Student: What are we starting from, and how does the binder sit?

Tutor: A 67-residue minibinder sits against DrrA, the ATP-binding protein of a bacterial daunorubicin/doxorubicin resistance ABC transporter. All structures and binding effects here are computed, not measured.

The target is: MVTVRNISKIYNKTIKALDNISLDVKRGSVTALLGPNGAGKTTLVRILATLLTPEHGSARVAGFDIIRDAQKLRSVIGLAGQYAAVDESLTGRENLEMVGRLYHLSALSARQRAEELLQQFDLDDAGDRILKTYSGGMRRRLDLAASLVVRPQILFLDEPTTGLDPRGRFALWHVIRELVKDGTTVLLTTQYMEEADQLANKIFVIDRGSIIAQGTADELKKQVGGDVLELHVADRSFINEAVGVITQFGNEVPHINEDTNIITMAVTGGTSVLVDVVRKFDVANIKINDIVLRRPSLDDVFLTLTGHTAE

The starting binder is: DRHGLRLVEKDGRPVFERNGKELASVKLEDGVRKYTITLNGRQMNFFLLLTLDDIEEFLKEEVKRQQ

Computed backbone of the complex, before any changes:
Amino acid sequence: MVTVRNISKIYNKTIKALDNISLDVKRGSVTALLGPNGAGKTTLVRILATLLTPEHGSARVAGFDIIRDAQKLRSVIGLAGQYAAVDESLTGRENLEMVGRLYHLSALSARQRAEELLQQFDLDDAGDRILKTYSGGMRRRLDLAASLVVRPQILFLDEPTTGLDPRGRFALWHVIRELVKDGTTVLLTTQYMEEADQLANKIFVIDRGSIIAQGTADELKKQVGGDVLELHVADRSFINEAVGVITQFGNEVPHINEDTNIITMAVTGGTSVLVDVVRKFDVANIKINDIVLRRPSLDDVFLTLTGHTAE
Amino acid sequence: DRHGLRLVEKDGRPVFERNGKELASVKLEDGVRKYTITLNGRQMNFFLLLTLDDIEEFLKEEVKRQQ
Repeated sequence: MVTVRNISKIYNKTIKALDNISLDVKRGSVTALLGPNGAGKTTLVRILATLLTPEHGSARVAGFDIIRDAQKLRSVIGLAGQYAAVDESLTGRENLEMVGRLYHLSALSARQRAEELLQQFDLDDAGDRILKTYSGGMRRRLDLAASLVVRPQILFLDEPTTGLDPRGRFALWHVIRELVKDGTTVLLTTQYMEEADQLANKIFVIDRGSIIAQGTADELKKQVGGDVLELHVADRSFINEAVGVITQFGNEVPHINEDTNIITMAVTGGTSVLVDVVRKFDVANIKINDIVLRRPSLDDVFLTLTGHTAE
Repeated sequence: DRHGLRLVEKDGRPVFERNGKELASVKLEDGVRKYTITLNGRQMNFFLLLTLDDIEEFLKEEVKRQQ
């Protein structure tokens, strides 16, 4: 569906927003571009949506070249995310009908399509209210619905849940999952590790304009090298002593979150490590509030790859 | 042009006019294309992946429908 080959984007002749990016998106799948703000996620989406021209490299979307075939490409892609794509002074129904007419649906077809999308996105009861009265989650669902009026082959979602509360985010995730079940191809950008973990069939990790890892969530988590020992130190003054004790059980440098007094480290050896650590801390008279041996998360992957947290 | 619809350029941006009144324009805003459409005195704004031909065809239909 999407093939990106060595794309670079340079701003002001010196700022490499993208540095030699290559990735693939399979038809009928969800692919996530995961990384912090400023890593190049929006820049890549704009290039693929024909809103921005790369300095180097090439890309094809739905069999179309993003430079040579840009006009044809626009008829088969959808884009939603950070922008209010529709007009706040119109009702939900009026917005979807207008989008349909702007894309050359007949008045009857535009009306019918608007009704279908309002129903599909659970907005039919609100369809005759002006968008100013919509909640943030409702507005985000309508923006997404507008991108689907022309039934695109691929949907680009740029930070689709940023700014939503947990309920709004889960509702939008449900809609995205239903679109993919119906055969829609999705490329989404996100800084939220849980969003990538819950939605994506394949993840590309981007940092500072470069792809630094790729794979399924499970494949990426294996790069941590073992389970993660997570330890809550009761008294902050003992953190350095606790690090000294815990280092004996792993091959890697522990990570310390000084705001929470949480120490994490990749370990091998299963649950027997947990018992040994508790014993060592008891002998050393270091009080802990909690200790957990857990599976790696995508946050642990990001920390391993970059040396800093994704926060 | 056949329906009195003209495409002109104002301040470096495409503008569709009829009878001296602006019906639609396109400008780049924050790296995306903003389409401003004015019908029956009502101004509406959309951020869409449209072409100038798409806007022209839409406006031709609106002009025809109002006549």

The binder's fifth strand pairs with the target backbone at A85 and lays M44, F46 and L48 over a hydrophobic patch formed by target V86, L90, M98, V99 and L102. A binder helix lies against target R101 and H104, while the loop at binder D30 reaches target R46.

Student: Taking that as our reference, does F46E in the binder leave binding intact?

Tutor: No, it is predicted to impair binding severely, and no reliable pose emerges. F46 rests on target V86, M98, V99 and L102. Glutamate would replace that ring with a charge among nonpolar side chains, which is probably too costly. We keep the reference.

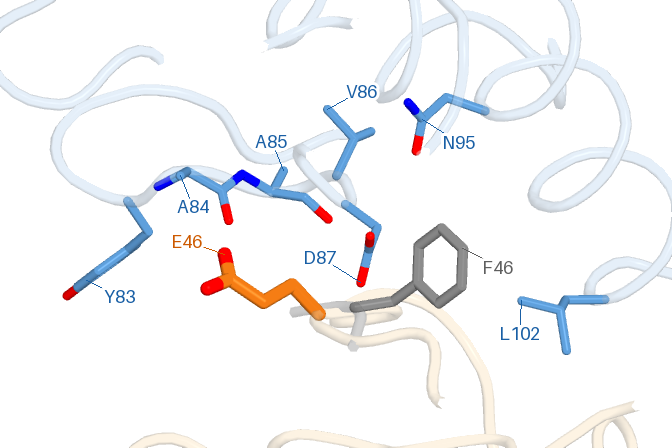
F46E is overlaid on the earlier design's pose near target V86 and L102, with the old side chain gray, the new one orange and target residues blue. Only one of the repeated predictions is pictured each time, with dashes for its possible hydrogen bonds; some don't hold up in repeat predictions, and the text doesn't count them.

Student: Would K27E, G31Y and R33P disrupt binding?

Tutor: No, they enhance predicted binding, and this variant becomes the reference. G31 only grazes target R46 and L51, whereas tyrosine rests against target L52. Proline keeps position 33 on target L51 and removes a positive charge near target R74. Position 27 has no stable contact either way. Added packing and less repulsion could both help, but their shares are unknown.

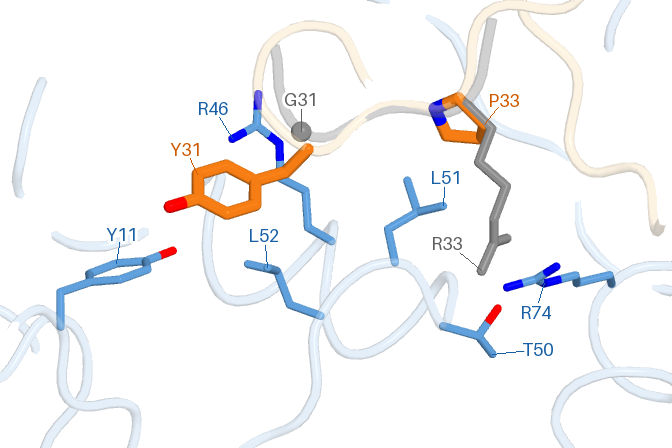
G31Y and R33P are shown with target R46, L51, L52 and R74.

Student: Is P33L with L49F and E62Y an upgrade?

Tutor: No, a large predicted downgrade, so we drop it. L33 still meets target L51, and F49 keeps leucine's contacts with target L51, I77 and L79 while adding R74. Y62 loses the salt bridge to target R101. That loss, crowding by the ring at 49 or a loop loosened without proline might contribute.

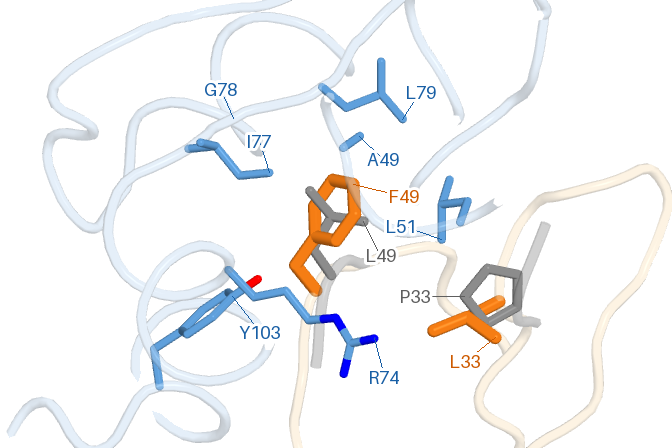
L49F and P33L are shown with target L51, R74, I77 and L79.

Student: Does R42Q leave binding intact?

Tutor: Yes, essentially untouched in the prediction, and the reference stays. Arginine forms a salt bridge with target E94, hydrogen-bonds to the S89 backbone and leans on L90. Glutamine merely brushes S89 and L90, so those polar links appear dispensable, perhaps because water competes for them.

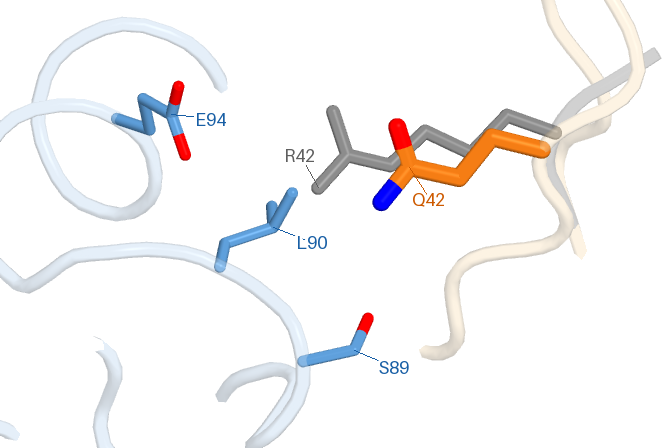
R42Q is shown with target S89, L90 and E94.

Student: Would L48V, L49S and E57D disrupt binding?

Tutor: Yes, predicted binding is badly disrupted, with no dependable pose, so we discard them. In the reference, L48 touches target V99, L49 nestles among target L51, I77 and L79, and E57 lies on target H104. Every replacement is shorter, and serine is polar too. Lost hydrophobic packing is a plausible cause, though no mutation is isolated.

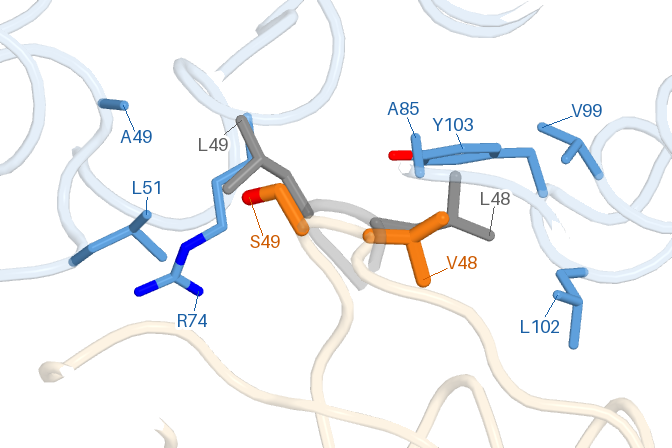
L49S and L48V are shown with target L51, V99 and Y103.

Student: Is D30S with E62W and R65Y an upgrade?

Tutor: No, more of a predicted sidegrade, and we keep the reference. S30 gives up hydrogen bonds to target R46 and Y83. Both the attraction of E62 and the repulsion of R65 toward target R101 disappear, possibly offsetting each other, and neither new ring finds a lasting contact. Binder Y31 trades target L52 for T42, and binder I37 gains target M98. Evidently the E62 salt bridge can go in this combination.

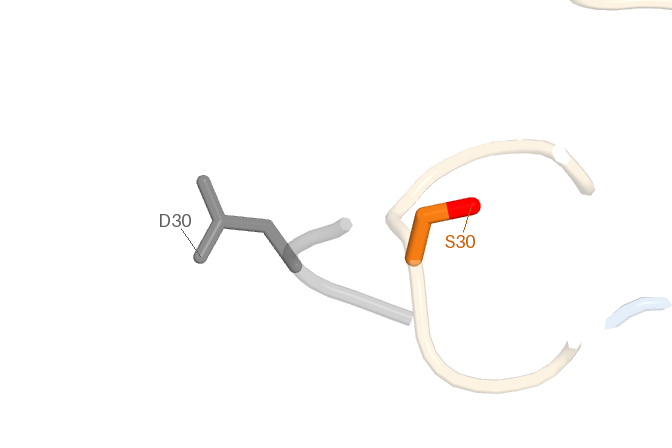
D30S is shown with the old binder overlaid on the new pose and no target residue near enough to draw.

Student: Do I37S, L39K and F47V leave binding intact?

Tutor: No, they sharply impair modelled binding and leave the pose uncertain, so none is kept. I37 contacts target L102, L39 skims target M98, and F47 pairs its backbone with target A85. Valine could in principle keep that pairing, so I suspect the polar and charged side chains beside the hydrophobic patch, or a disturbed binder fold.

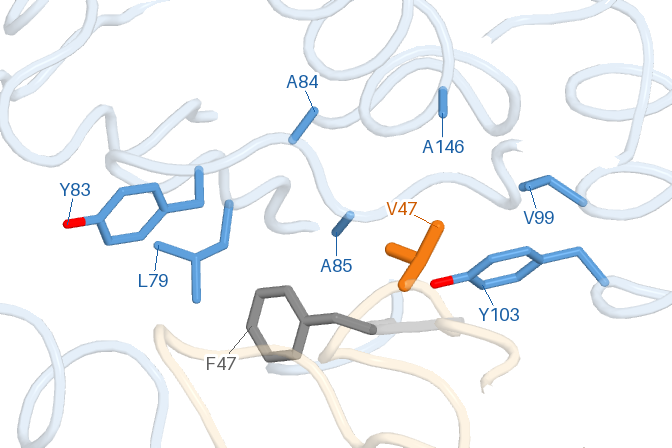
F47V is shown with target Y83, A84 and A85.

Student: Would D30N, L50M and F58M disrupt binding?

Tutor: Yes, the model has it heavily disrupted, and the reference stands. F58 spans target M98, R101 and L102, but methionine reaches only L102. N30 keeps the backbone hydrogen bond to target R46 and loses the bond to Y83. M50 stays on target L102 and Y103 but loses a backbone hydrogen bond to R74, and binder M44 leaves target D87. Losing the broad ring at 58 may matter most, though it is never changed alone.

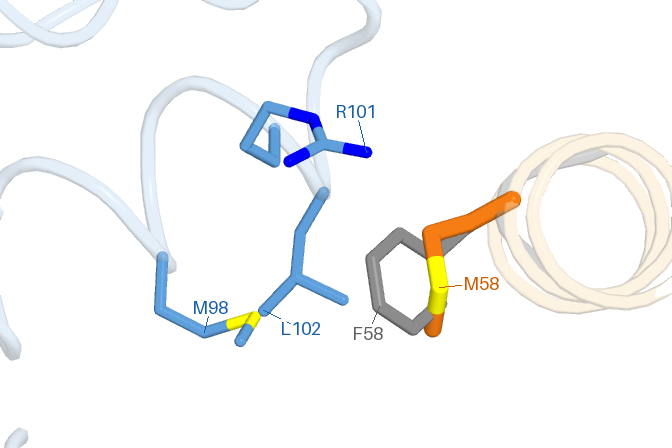
F58M is shown with target M98, R101 and L102.

Student: Is E29V an upgrade?

Tutor: Yes, a predicted upgrade, and our new reference. Glutamate has no persistent partner on the target, while valine settles against target Y83. Valine suits both a strand and an aromatic neighbour, so the new packing is a likely explanation.

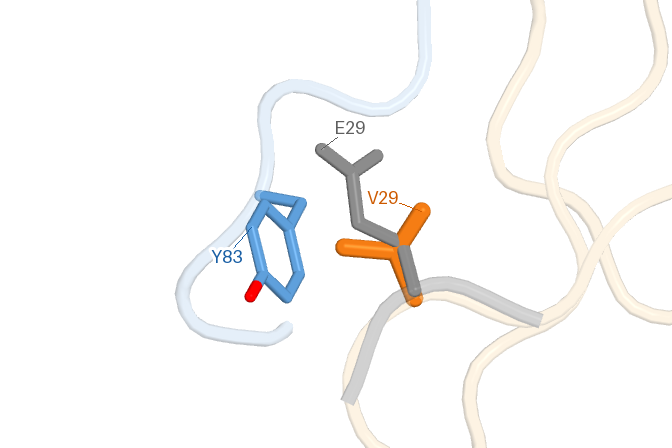
E29V is shown beside target Y83.

Student: Do D30Y, Y31R and P33K leave binding intact?

Tutor: No, they greatly impair predicted binding, so we leave them out. Y30 still touches target Y83 but loses the hydrogen bonds to it and R46. Y31 lies on target Y11 and L52, whereas arginine only grazes Y11 and R46. K33 leaves target L51, and binder V29 slips off Y83, although binder I37 gains target M98. Positive charges probably suit this region poorly, with target R46 and R74 nearby.

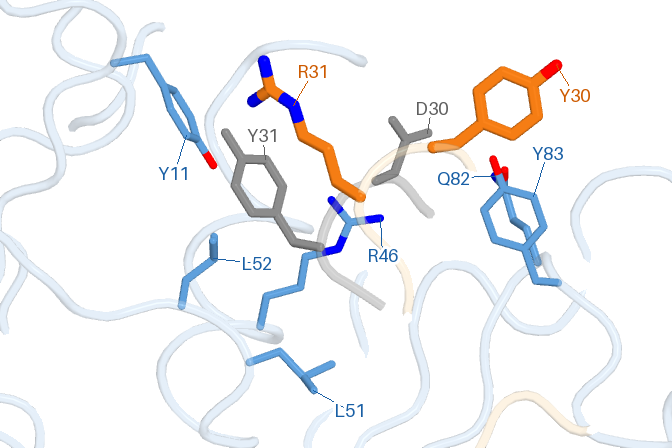
Y31R and D30Y are shown with target Y11, R46, L52 and Y83.

Student: Would P33L, I37E and E57Q disrupt binding?

Tutor: Yes, severely by prediction, with no trustworthy pose, and we discard them. The original residues touch target L51, L102 and H104, respectively. A charge at 37 beside L102 looks the harshest change, echoing the variant with serine there, but P33L also appears in an earlier poor variant.

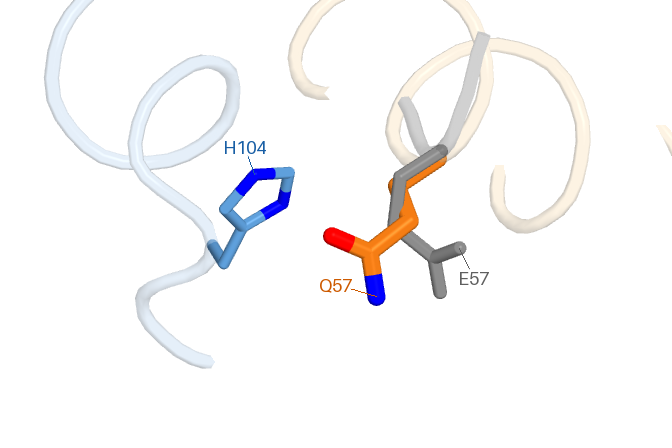
E57Q is shown beside target H104.

Student: Is V29A with Y31L and L48Y an upgrade?

Tutor: No, a steep computed downgrade with no convincing pose, so the reference holds. The first two shrink side chains that meet target Y83, Y11 and L52. The third puts a bulky ring and hydroxyl where leucine fits against target V99 and Y103. Lost packing and crowding could both contribute.

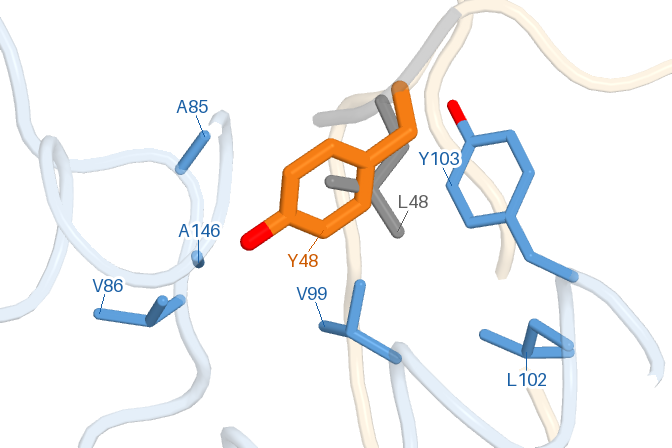
L48Y is shown with target V99, L102 and Y103.

Student: Do F46A, F47K and D54V leave binding intact?

Tutor: No, predicted binding is deeply impaired and the pose is unresolved, so we pass over them. The variant removes the F46 ring from the hydrophobic patch, the F47 ring from target Y83, and the aspartate that hydrogen-bonds to target H104. With F46E, this suggests that position 46 needs nonpolar bulk, although here it shares the blame.

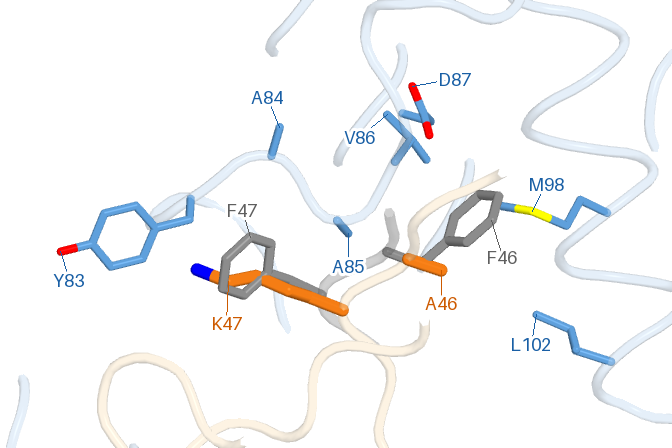
F46A and F47K are shown with target Y83, V86, M98 and L102.

Student: Would R42Q, M44F and D54V disrupt binding?

Tutor: Yes, a large disruption is predicted, and we keep the reference. Q42 again loses its polar links, but that was tolerated alone, which points toward the other two. F44 touches target D87 and L90 but not M98, which binder L39 picks up. V54 retains only a backbone hydrogen bond to target H104, and binder T51 leaves target Q71. The ring at 44 may fit poorly, or H104 may favor an acidic partner.

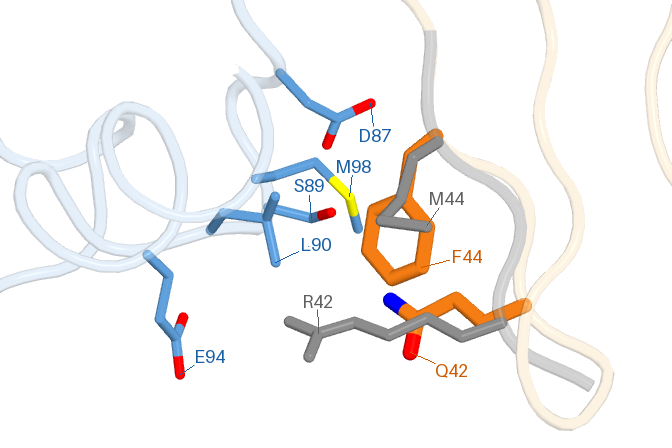
M44F and R42Q are shown with target D87, L90, E94 and M98.

Student: Is H3F with V32I and L50I an upgrade?

Tutor: No, a sidegrade in the model, so it isn't carried forward. Position 3 stays off the interface, and 32 stays on target Y83. I50 keeps target L102 and Y103 but loses the backbone hydrogen bond to R74. Binder L48 gains target L102, while binder Y31 loses target Y11 and binder L49 loses its hydrogen bond to target Y103. These shifts may roughly cancel.

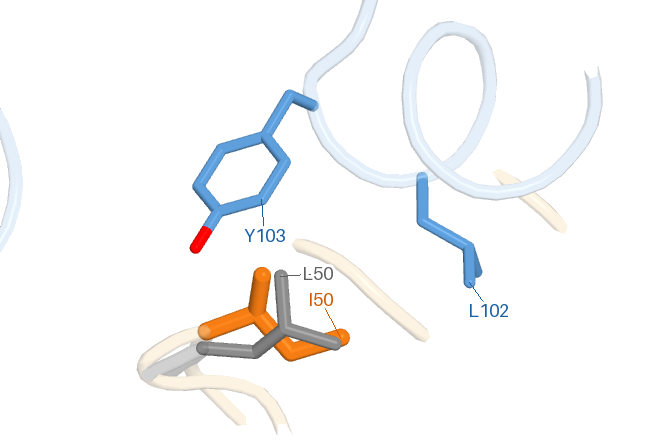
L50I is shown with target L102 and Y103.

Student: Do L50I, I55V and V63I leave binding intact?

Tutor: Yes, and they improve predicted binding, making this the reference. I50 behaves as before, and binder L48 again gains target L102, while binder T51 leaves target Q71. V55 gives up a faint touch on L102, and position 63 has no regular target contact. The contacts don't explain the gain, particularly as the previous variant also has L50I. Subtler packing of the binder's helix is one possibility.

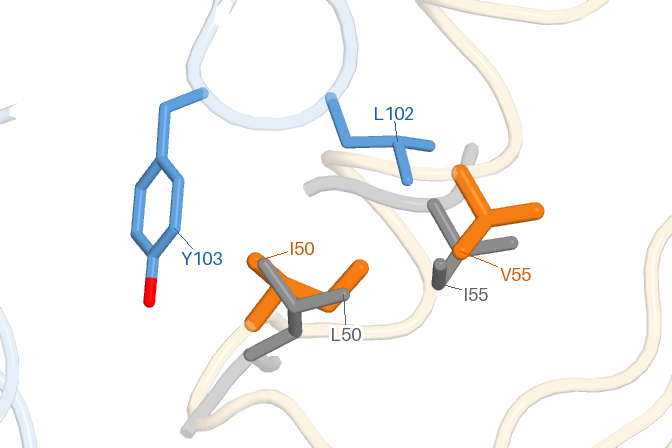
L50I and I55V are shown with target L102 and Y103.

Student: Would M44A disrupt binding?

Tutor: No, predicted binding looks undisturbed, though with no gain we keep methionine. Alanine still meets target D87 and L90 and loses M98, which binder I37 and L39 now cover, perhaps compensating. So losing this contact is unlikely by itself to explain the variant containing M44F.

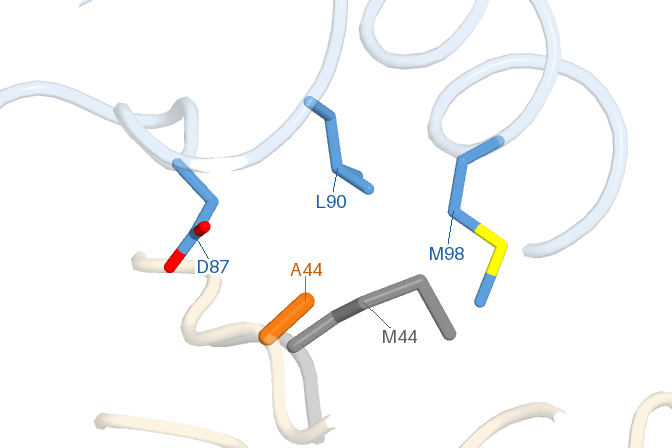
M44A is shown with target D87, L90 and M98.

Student: Which design comes out best overall?

Tutor: The one carrying K27E, E29V, G31Y, R33P, L50I, I55V and V63I. It has a confidently modelled interface and is predicted to bind far better than the start.

Its sequence is: DRHGLRLVEKDGRPVFERNGKELASVELVDYVPKYTITLNGRQMNFFLLITLDDVEEFLKEEIKRQQ

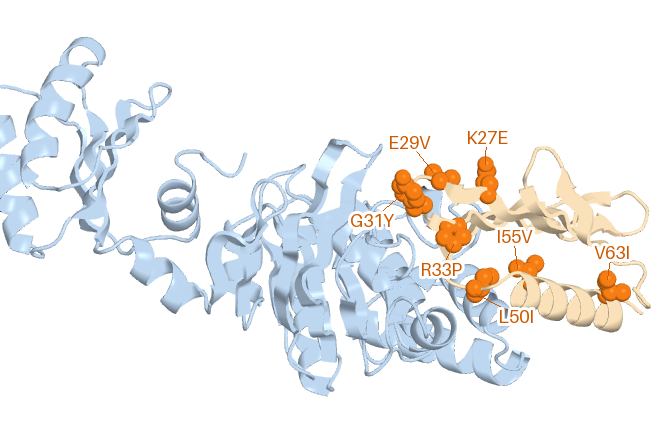
The final complex shows the target in pale blue and the binder in pale orange, with side chains that differ from the start as orange spheres.

Student: What does this target want from a binder?

Tutor: The predictions favor a strand paired with target A85 and nonpolar cover over target M98, V99 and L102. F46 has the most direct support. Grouped mutations suggest also keeping F58 aromatic, I37 and position 50 hydrophobic, and leucines at 48 and 49, the latter facing target L51, I77 and L79. Binder D54 and E57 seem worth retaining beside target H104.

At the edge, they favor valine at 29 against target Y83 and, as part of a group, tyrosine at 31 on target L52 with proline at 33 on target L51. The salt bridges from binder R42 and E62 look negotiable, and 44 can be small. They argue against charge in the hydrophobic patch and, less certainly, against larger rings at 44, 48 or 49 and positive side chains near target R46 and R74.